Replacements in a minibinder against ribonuclease VapC from Streptosporangiales

Target sequence: MYLLDKSALARIRVSDVIARALQPLFAARAVATCSVVDLEVLYSARDYAHYQRILHAQRQCVLLPLDEEVQARAMAVQRQLVEISQHRGIGPNELLIAACAEVHGATILHYGHAFDIISEVTGQPSLWVVPPGSVP

Starting binder sequence: SMTELQKEQKKKLYKKHNKAVANGDSDPYHIALIAAAVAVEKGNADLLEKFINEEYPDDPKFKELLEEVKKVVEELKQ

The two are predicted to dock like this:
Amino acid sequence: MYLLDKSALARIRVSDVIARALQPLFAARAVATCSVVDLEVLYSARDYAHYQRILHAQRQCVLLPLDEEVQARAMAVQRQLVEISQHRGIGPNELLIAACAEVHGATILHYGHAFDIISEVTGQPSLWVVPPGSVP
Amino acid sequence: SMTELQKEQKKKLYKKHNKAVANGDSDPYHIALIAAAVAVEKGNADLLEKFINEEYPDDPKFKELLEEVKKVVEELKQ
Repeated sequence: MYLLDKSALARIRVSDVIARALQPLFAARAVATCSVVDLEVLYSARDYAHYQRILHAQRQCVLLPLDEEVQARAMAVQRQLVEISQHRGIGPNELLIAACAEVHGATILHYGHAFDIISEVTGQPSLWVVPPGSVP
Repeated sequence: SMTELQKEQKKKLYKKHNKAVANGDSDPYHIALIAAAVAVEKGNADLLEKFINEEYPDDPKFKELLEEVKKVVEELKQ
């Protein structure tokens, strides 16, 4: 399972080559969402018709719940980051997304340095969808 | 749940992808390594084969990746 962060979804949309290379993940139903990612993506809806199309696509993905274990793990990871002074610039959304992926055994696909920092603490698999700086 | 063979092969594919990312390599081959990891996890290479045959039919590095994944998928059936 691959949990796509909003930053990865934005980059998939701007590169047809990358979007096509990742299509087997969607066809195999290997793509997950969680409510944080869903809310972030739906925030960008232009109108209600666009909102409904995005929501329909999200319903085709595997939903990973933000349960009590995920919430506790996000808090524990933030504490570990504070202990090594790496917590600044790591927002609550990244912490919850990373904890959701870790607890439910998903790999994060992203385009954000925060996930590299988090994975140094947790050891969880996370992947840049494209190299940093290769796209805007 | 995944077998130990599946876990090991996924780590190998992720390591290749991470090396390409560290080198700034945006070659579609290194992105296709993620799709290969999905094929290993699902124990099925059919979607990866369709993609490679449609988009990169004459590229030997994509053919080699497909054959490596097919070997792993076949081994999982034993």

Every structure and outcome here is a computer model's prediction, not a laboratory measurement.

The first design carries A37Y. The binder's Ala37, in helix 2, only grazes target Tyr2. The binder bearing A37Y is predicted to stick to the target far worse than the starting design, which remains the working design. The model cannot place it reliably, perhaps because a tyrosine ring has no room here.

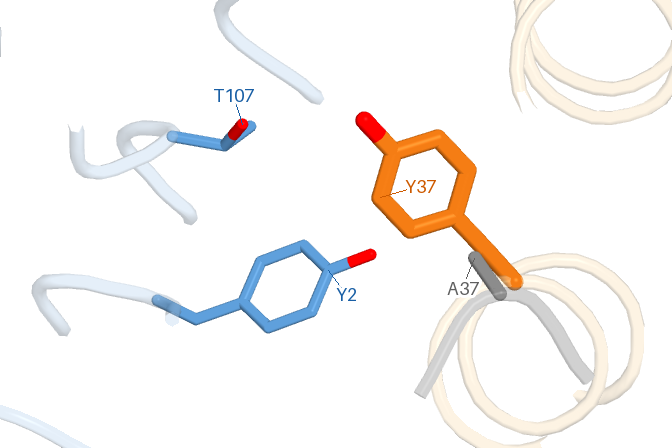
A37Y beside target Tyr2 and Thr107, with the old side chain gray, the new one orange and target residues blue. The close-ups each come from a single predicted structure, whose polar contacts are dashed; the description keeps to bonds found in a majority of the models.

L47A shortens a helix 3 leucine that rests on target Ala27 and Ala28. In terms of predicted binding, it leaves the binder on par with the working design and is not kept. Ala47 meets target Pro24 instead, and binder His30 picks up target Val130, so the leucine's bulk seems dispensable.

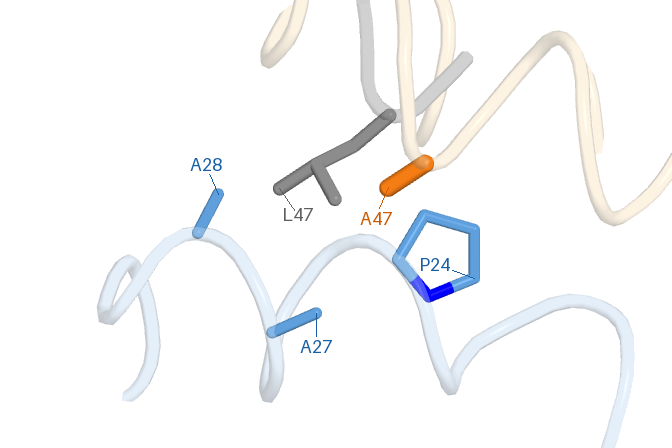
L47A with target Pro24, Ala27 and Ala28.

I31F replaces a helix 2 isoleucine lying against target Ile18, Ala21 and Leu22. Per the model, it greatly boosts affinity, and this becomes the working design. Phe31 keeps all three partners and reaches target Val130, plausibly covering more of this hydrophobic patch. Nearby, the backbone of binder Ile34 gains a hydrogen bond to target Tyr2, while binder Tyr14 loses its own.

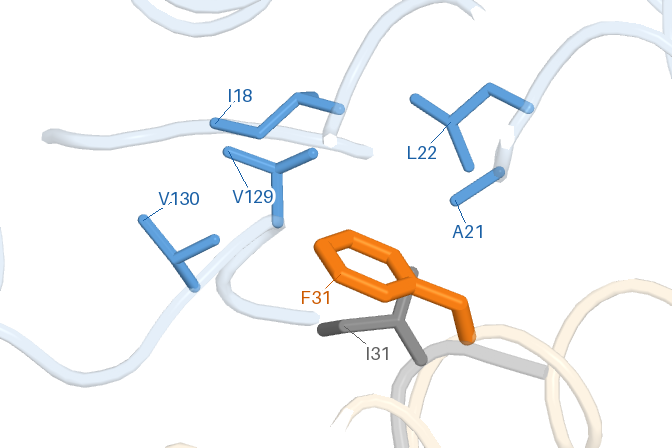
I31F among target Ile18, Ala21, Leu22, Val129 and Val130.

F31W+A37S+L47I changes that phenylalanine, the alanine near target Tyr2 and the leucine on target Ala27 and Ala28. The variant's computed affinity comes out far behind the working design's. Trp31 adds target Val129, Ser37 hydrogen-bonds to Tyr2 and Ile47 adds Pro24, but binder Ile34 loses its backbone bond to Tyr2. Extra contacts need not mean a better fit, and no one replacement can be blamed.

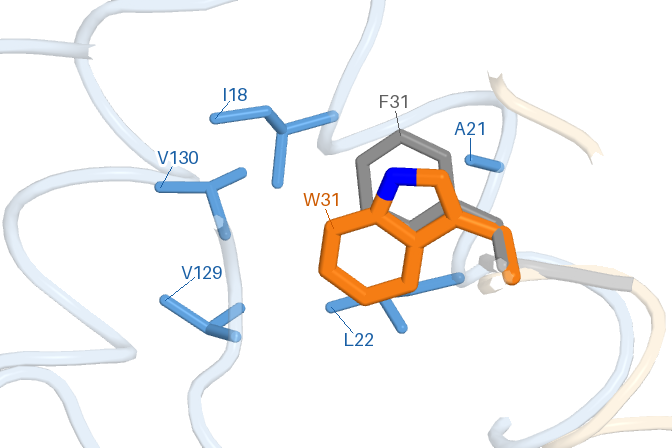
F31W among target Ile18, Ala21, Leu22, Val129 and Val130.

I34M alters a helix 2 residue that sits against target Tyr2 and Leu25 and bonds to Tyr2 through its backbone. The binder bearing it is expected to stick better than the working design, and takes over that role. Met34 retains those interactions and extends to target Leu109 and Val129. A longer, flexible, unbranched side chain probably reaches nonpolar surface that isoleucine cannot.

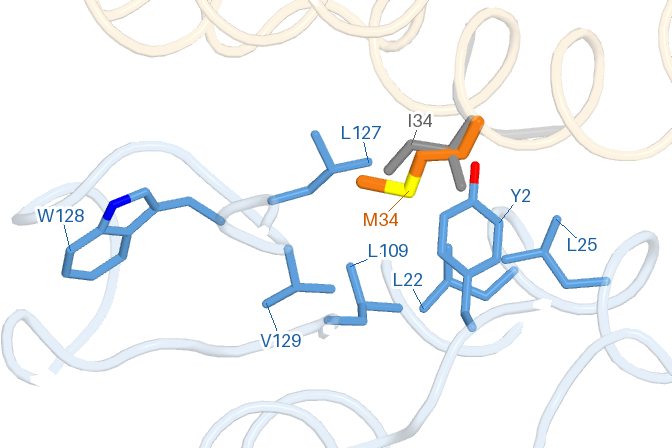
I34M with target Tyr2, Leu22, Leu25, Leu109, Leu127, Trp128 and Val129.

F31I restores isoleucine where Phe31 touches target Ile18, Ala21, Leu22 and Val130. For modelled binding, this makes the binder inferior to the working design, so Phe31 stays. Ile31 falls short of Val130, and binder Met34 trades target Leu25 and Val129 for Leu127. In this background, the ring seems to help both directly and by positioning the methionine.

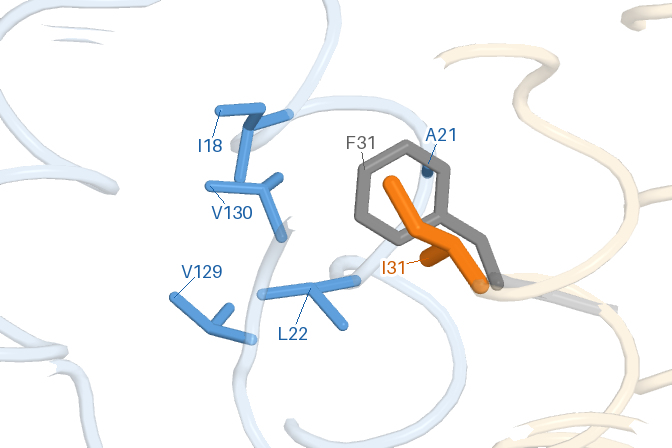
F31I among target Ile18, Ala21, Leu22, Val129 and Val130.

N18G+G24N+F31M changes Phe31 on its hydrophobic patch and two peripheral binder residues: Asn18 in helix 1, which brushes target Ser126 and Leu127, and loop residue Gly24, which brushes target Pro131. Per the model, the combination sharply lowers affinity. No trustworthy bound arrangement emerges. Putting glycine into a helix and removing it from a loop could both strain the fold, but the effects cannot be separated.

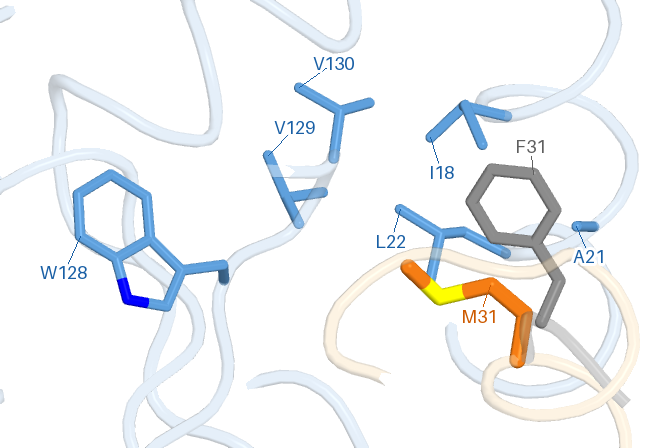
F31M with target Ile18, Ala21, Leu22, Trp128, Val129 and Val130.

Next is Y14W+N18M+A35V. Binder Tyr14, in helix 1, lies against target Tyr2, Thr107, Pro125 and Leu127 and hydrogen-bonds to Thr107. Asn18 has only its light contacts, and Ala35 in helix 2 skims target Pro24 and Leu25. Predicted affinity falls far behind that of the working design. The binder's placement is uncertain, so crowding by the larger side chains is only a guess.

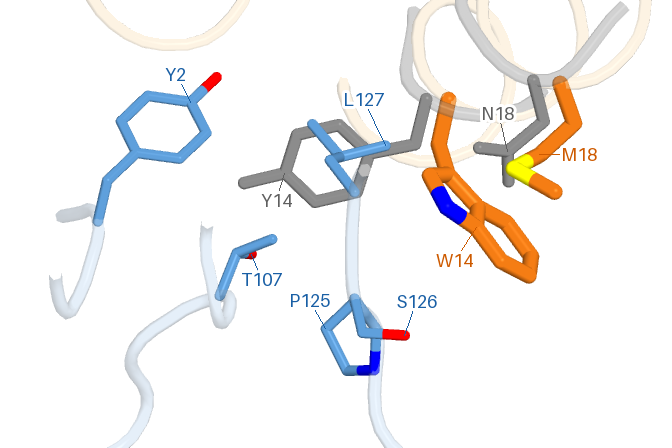
Y14W and N18M near target Tyr2, Thr107, Pro125, Ser126 and Leu127.

H17R replaces a helix 1 histidine that leans on target Leu127 and hydrogen-bonds to the backbone of target Trp128. This binder is predicted to stick far worse than the working design. Arg17 keeps both interactions and adds a bond to the backbone of target Val129, while binder Val21 loses Trp128 and Met34 moves from Val129 to Leu22. The contacts do not clearly explain so large a drop.

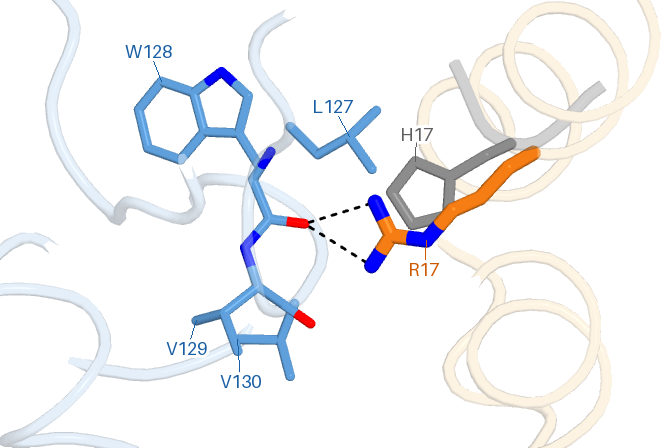
H17R beside target Leu127, Trp128, Val129 and Val130.

F31Y+E41M+F51M replaces Phe31 on its patch, Glu41 in helix 2, which hydrogen-bonds to the backbone of target Met1, and Phe51 in helix 3, which covers target Ala21 and Pro24. In computed binding, the result is far inferior to the working design. The model settles on no dependable complex. A hydroxyl in a greasy site, a lost hydrogen-bonding group and a lost ring are all possible causes.

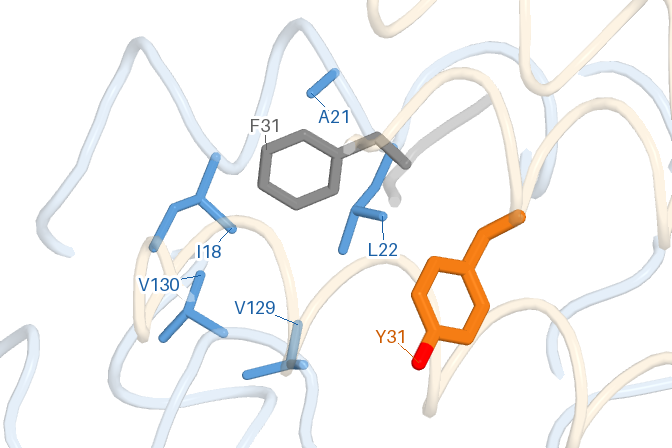
F31Y, laid onto the earlier design's pose, with target Ile18, Ala21, Leu22, Val129 and Val130.

Y14L+G24Y+V38Y alters Tyr14 at its site around target Thr107, Gly24 near target Pro131, and Val38, which touches target Tyr2 and Ala30 from helix 2. Per the model, affinity drops steeply. Leu14 keeps only target Pro125 and Leu127, Tyr24 finds Ser134, and Tyr38 spreads over Met1, Leu25, Ala28 and Ala30. Binder Phe31 and Met34 lose target Val130 and Val129, respectively, suggesting that peripheral gains come at the center's expense.

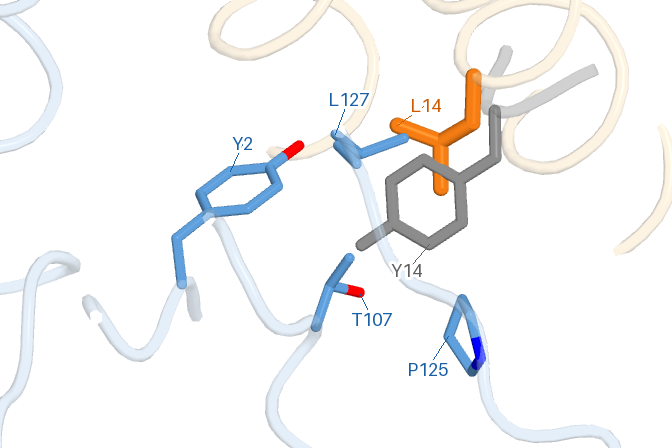
Y14L with target Tyr2, Thr107, Pro125 and Leu127.

F31V puts a small branched residue where the ring spans target Ile18, Ala21, Leu22 and Val130. Its expected affinity comes out far behind the working design's. Val31 holds only Ala21 and Leu22, and binder Met34 shifts as it did with F31I. Valine is probably too short, since it misses even the Ile18 that isoleucine reaches.

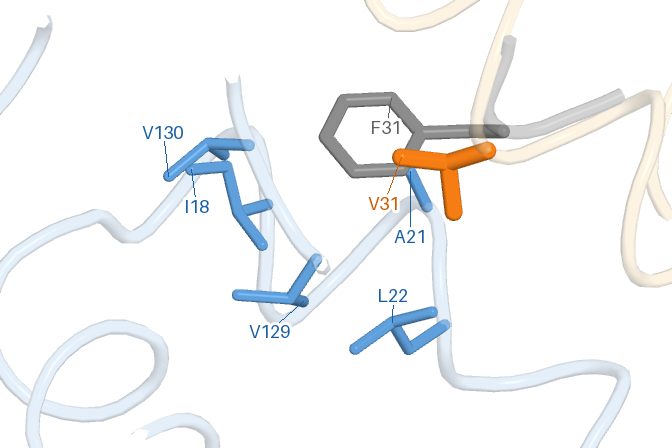
F31V among target Ile18, Ala21, Leu22, Val129 and Val130.

F51I replaces the helix 3 ring on target Ala21 and Pro24. The binder bearing it is modelled as sticking much less well than the working design. Ile51 touches only Pro24, and binder Phe31, Met34 and Lys42 lose target Val130, Val129 and Ala28, respectively. The flat ring may brace the whole binder against the target's helix.

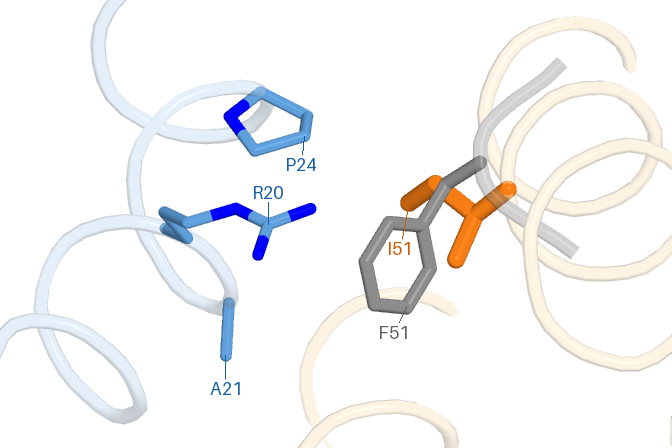
F51I beside target Arg20, Ala21 and Pro24.

V21M+D25F+K42L changes three binder residues. Val21 in helix 1 contacts target Trp128 and Pro131, loop residue Asp25 grazes Pro131, and Lys42 in helix 2 rests on target Ala28 and bonds to its backbone. In predicted binding, the design is far inferior to the working design. The binder shifts: Met21 meets target Val130 and Pro131, Leu42 meets Pro24 and Leu25, and Phe25 finds no lasting partner. Binder Tyr14 loses its bond to target Thr107 and Phe31 leaves Ile18, which may account for the decline.

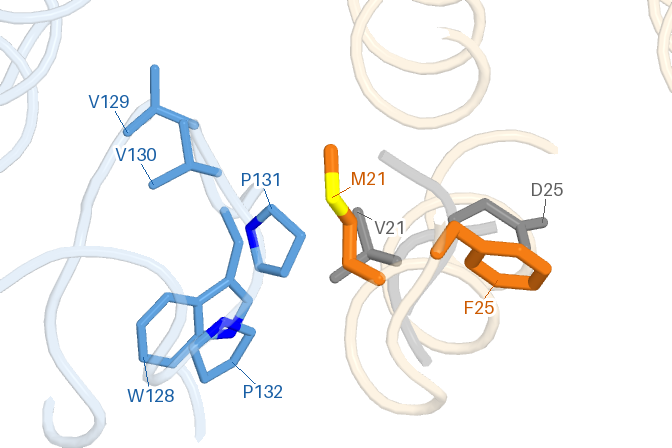
V21M and D25F near target Trp128, Val129, Val130, Pro131 and Pro132.

H17V+N18I+E41V replaces His17 and Glu41, which bond to the target backbone at Trp128 and Met1, along with Asn18 near target Ser126 and Leu127. Per the model, this strongly lowers affinity, and no reliable pose is found. The new side chains cannot form hydrogen bonds, and their branching suits helices poorly, so either effect could contribute.

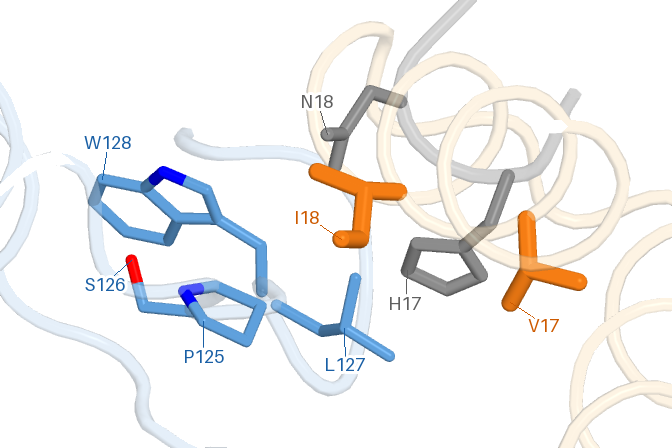
N18I and H17V, laid onto the earlier design's pose, with target Pro125, Ser126, Leu127 and Trp128.

H17R+F31I+L47A revisits His17 on target Leu127 and Trp128, Phe31 on its hydrophobic patch, and Leu47 on target Ala27 and Ala28. The computed affinity comes out ahead, and this becomes the working design. Arg17 bonds to the Trp128 backbone, Ile31 holds Ile18, Ala21 and Leu22, and Ala47 meets Pro24. Binder Asp27 and Pro28 gain target Val130 and Val17, respectively, while Tyr14 moves its hydrogen bond from target Thr107 to Tyr2. Separately, H17R and F31I lose ground and L47A is neutral in the starting design, so the gain seems to belong to the combination, perhaps through a reseating of the binder.

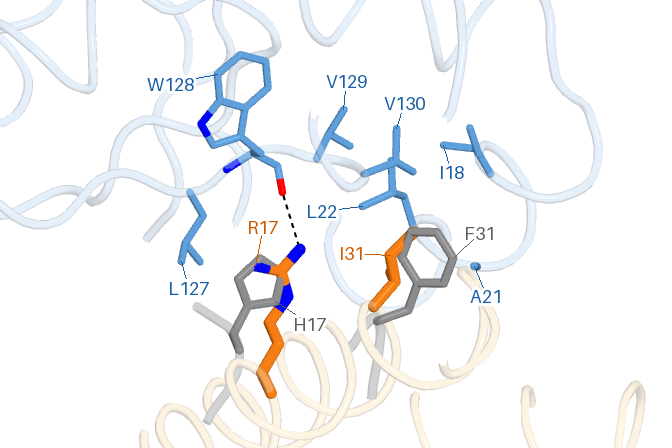
F31I and H17R with target Ile18, Ala21, Leu22, Leu127, Trp128, Val129 and Val130.

This is the best design overall. It differs from the start by H17R+I34M+L47A, has a confidently modelled interface and is predicted to bind far better.

Final binder sequence: SMTELQKEQKKKLYKKRNKAVANGDSDPYHIALMAAAVAVEKGNADALEKFINEEYPDDPKFKELLEEVKKVVEELKQ

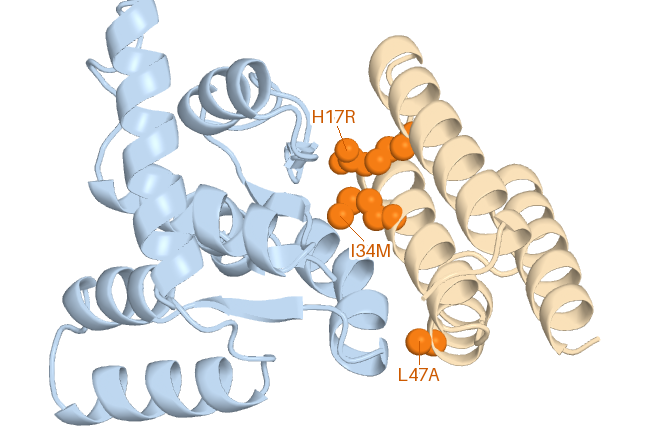
The final complex, with the target pale blue, the binder pale orange and side chains that differ from the start as orange spheres.

For this target, the predictions favor a hydrophobic center on the binder's helix 2. Position 34 does well with a long, flexible methionine reaching target Tyr2 and Leu109. Position 31 needs a nonpolar side chain large enough to span target Ile18, Ala21 and Leu22: phenylalanine leads when it is the only change, but isoleucine serves alongside Arg17 and Ala47. In helix 3, the model prefers phenylalanine at 51 over target Ala21 and Pro24, while 47 can be small.

Around this center, the favored designs keep Tyr14 near target Tyr2 and Leu127, a side chain at 17 that hydrogen-bonds to the Trp128 backbone, and Val38 and Lys42 near target Ala30 and Ala28. Those at 14, 38 and 42 are only replaced in groups, so their individual worth is uncertain, and the best design's salt bridge from binder Glu55 to target Arg20 is untested. The predictions argue against tyrosine at 37, valine at 31, isoleucine at 51, arginine at 17 without its companion replacements, and combinations that trade polar edge residues for greasy ones.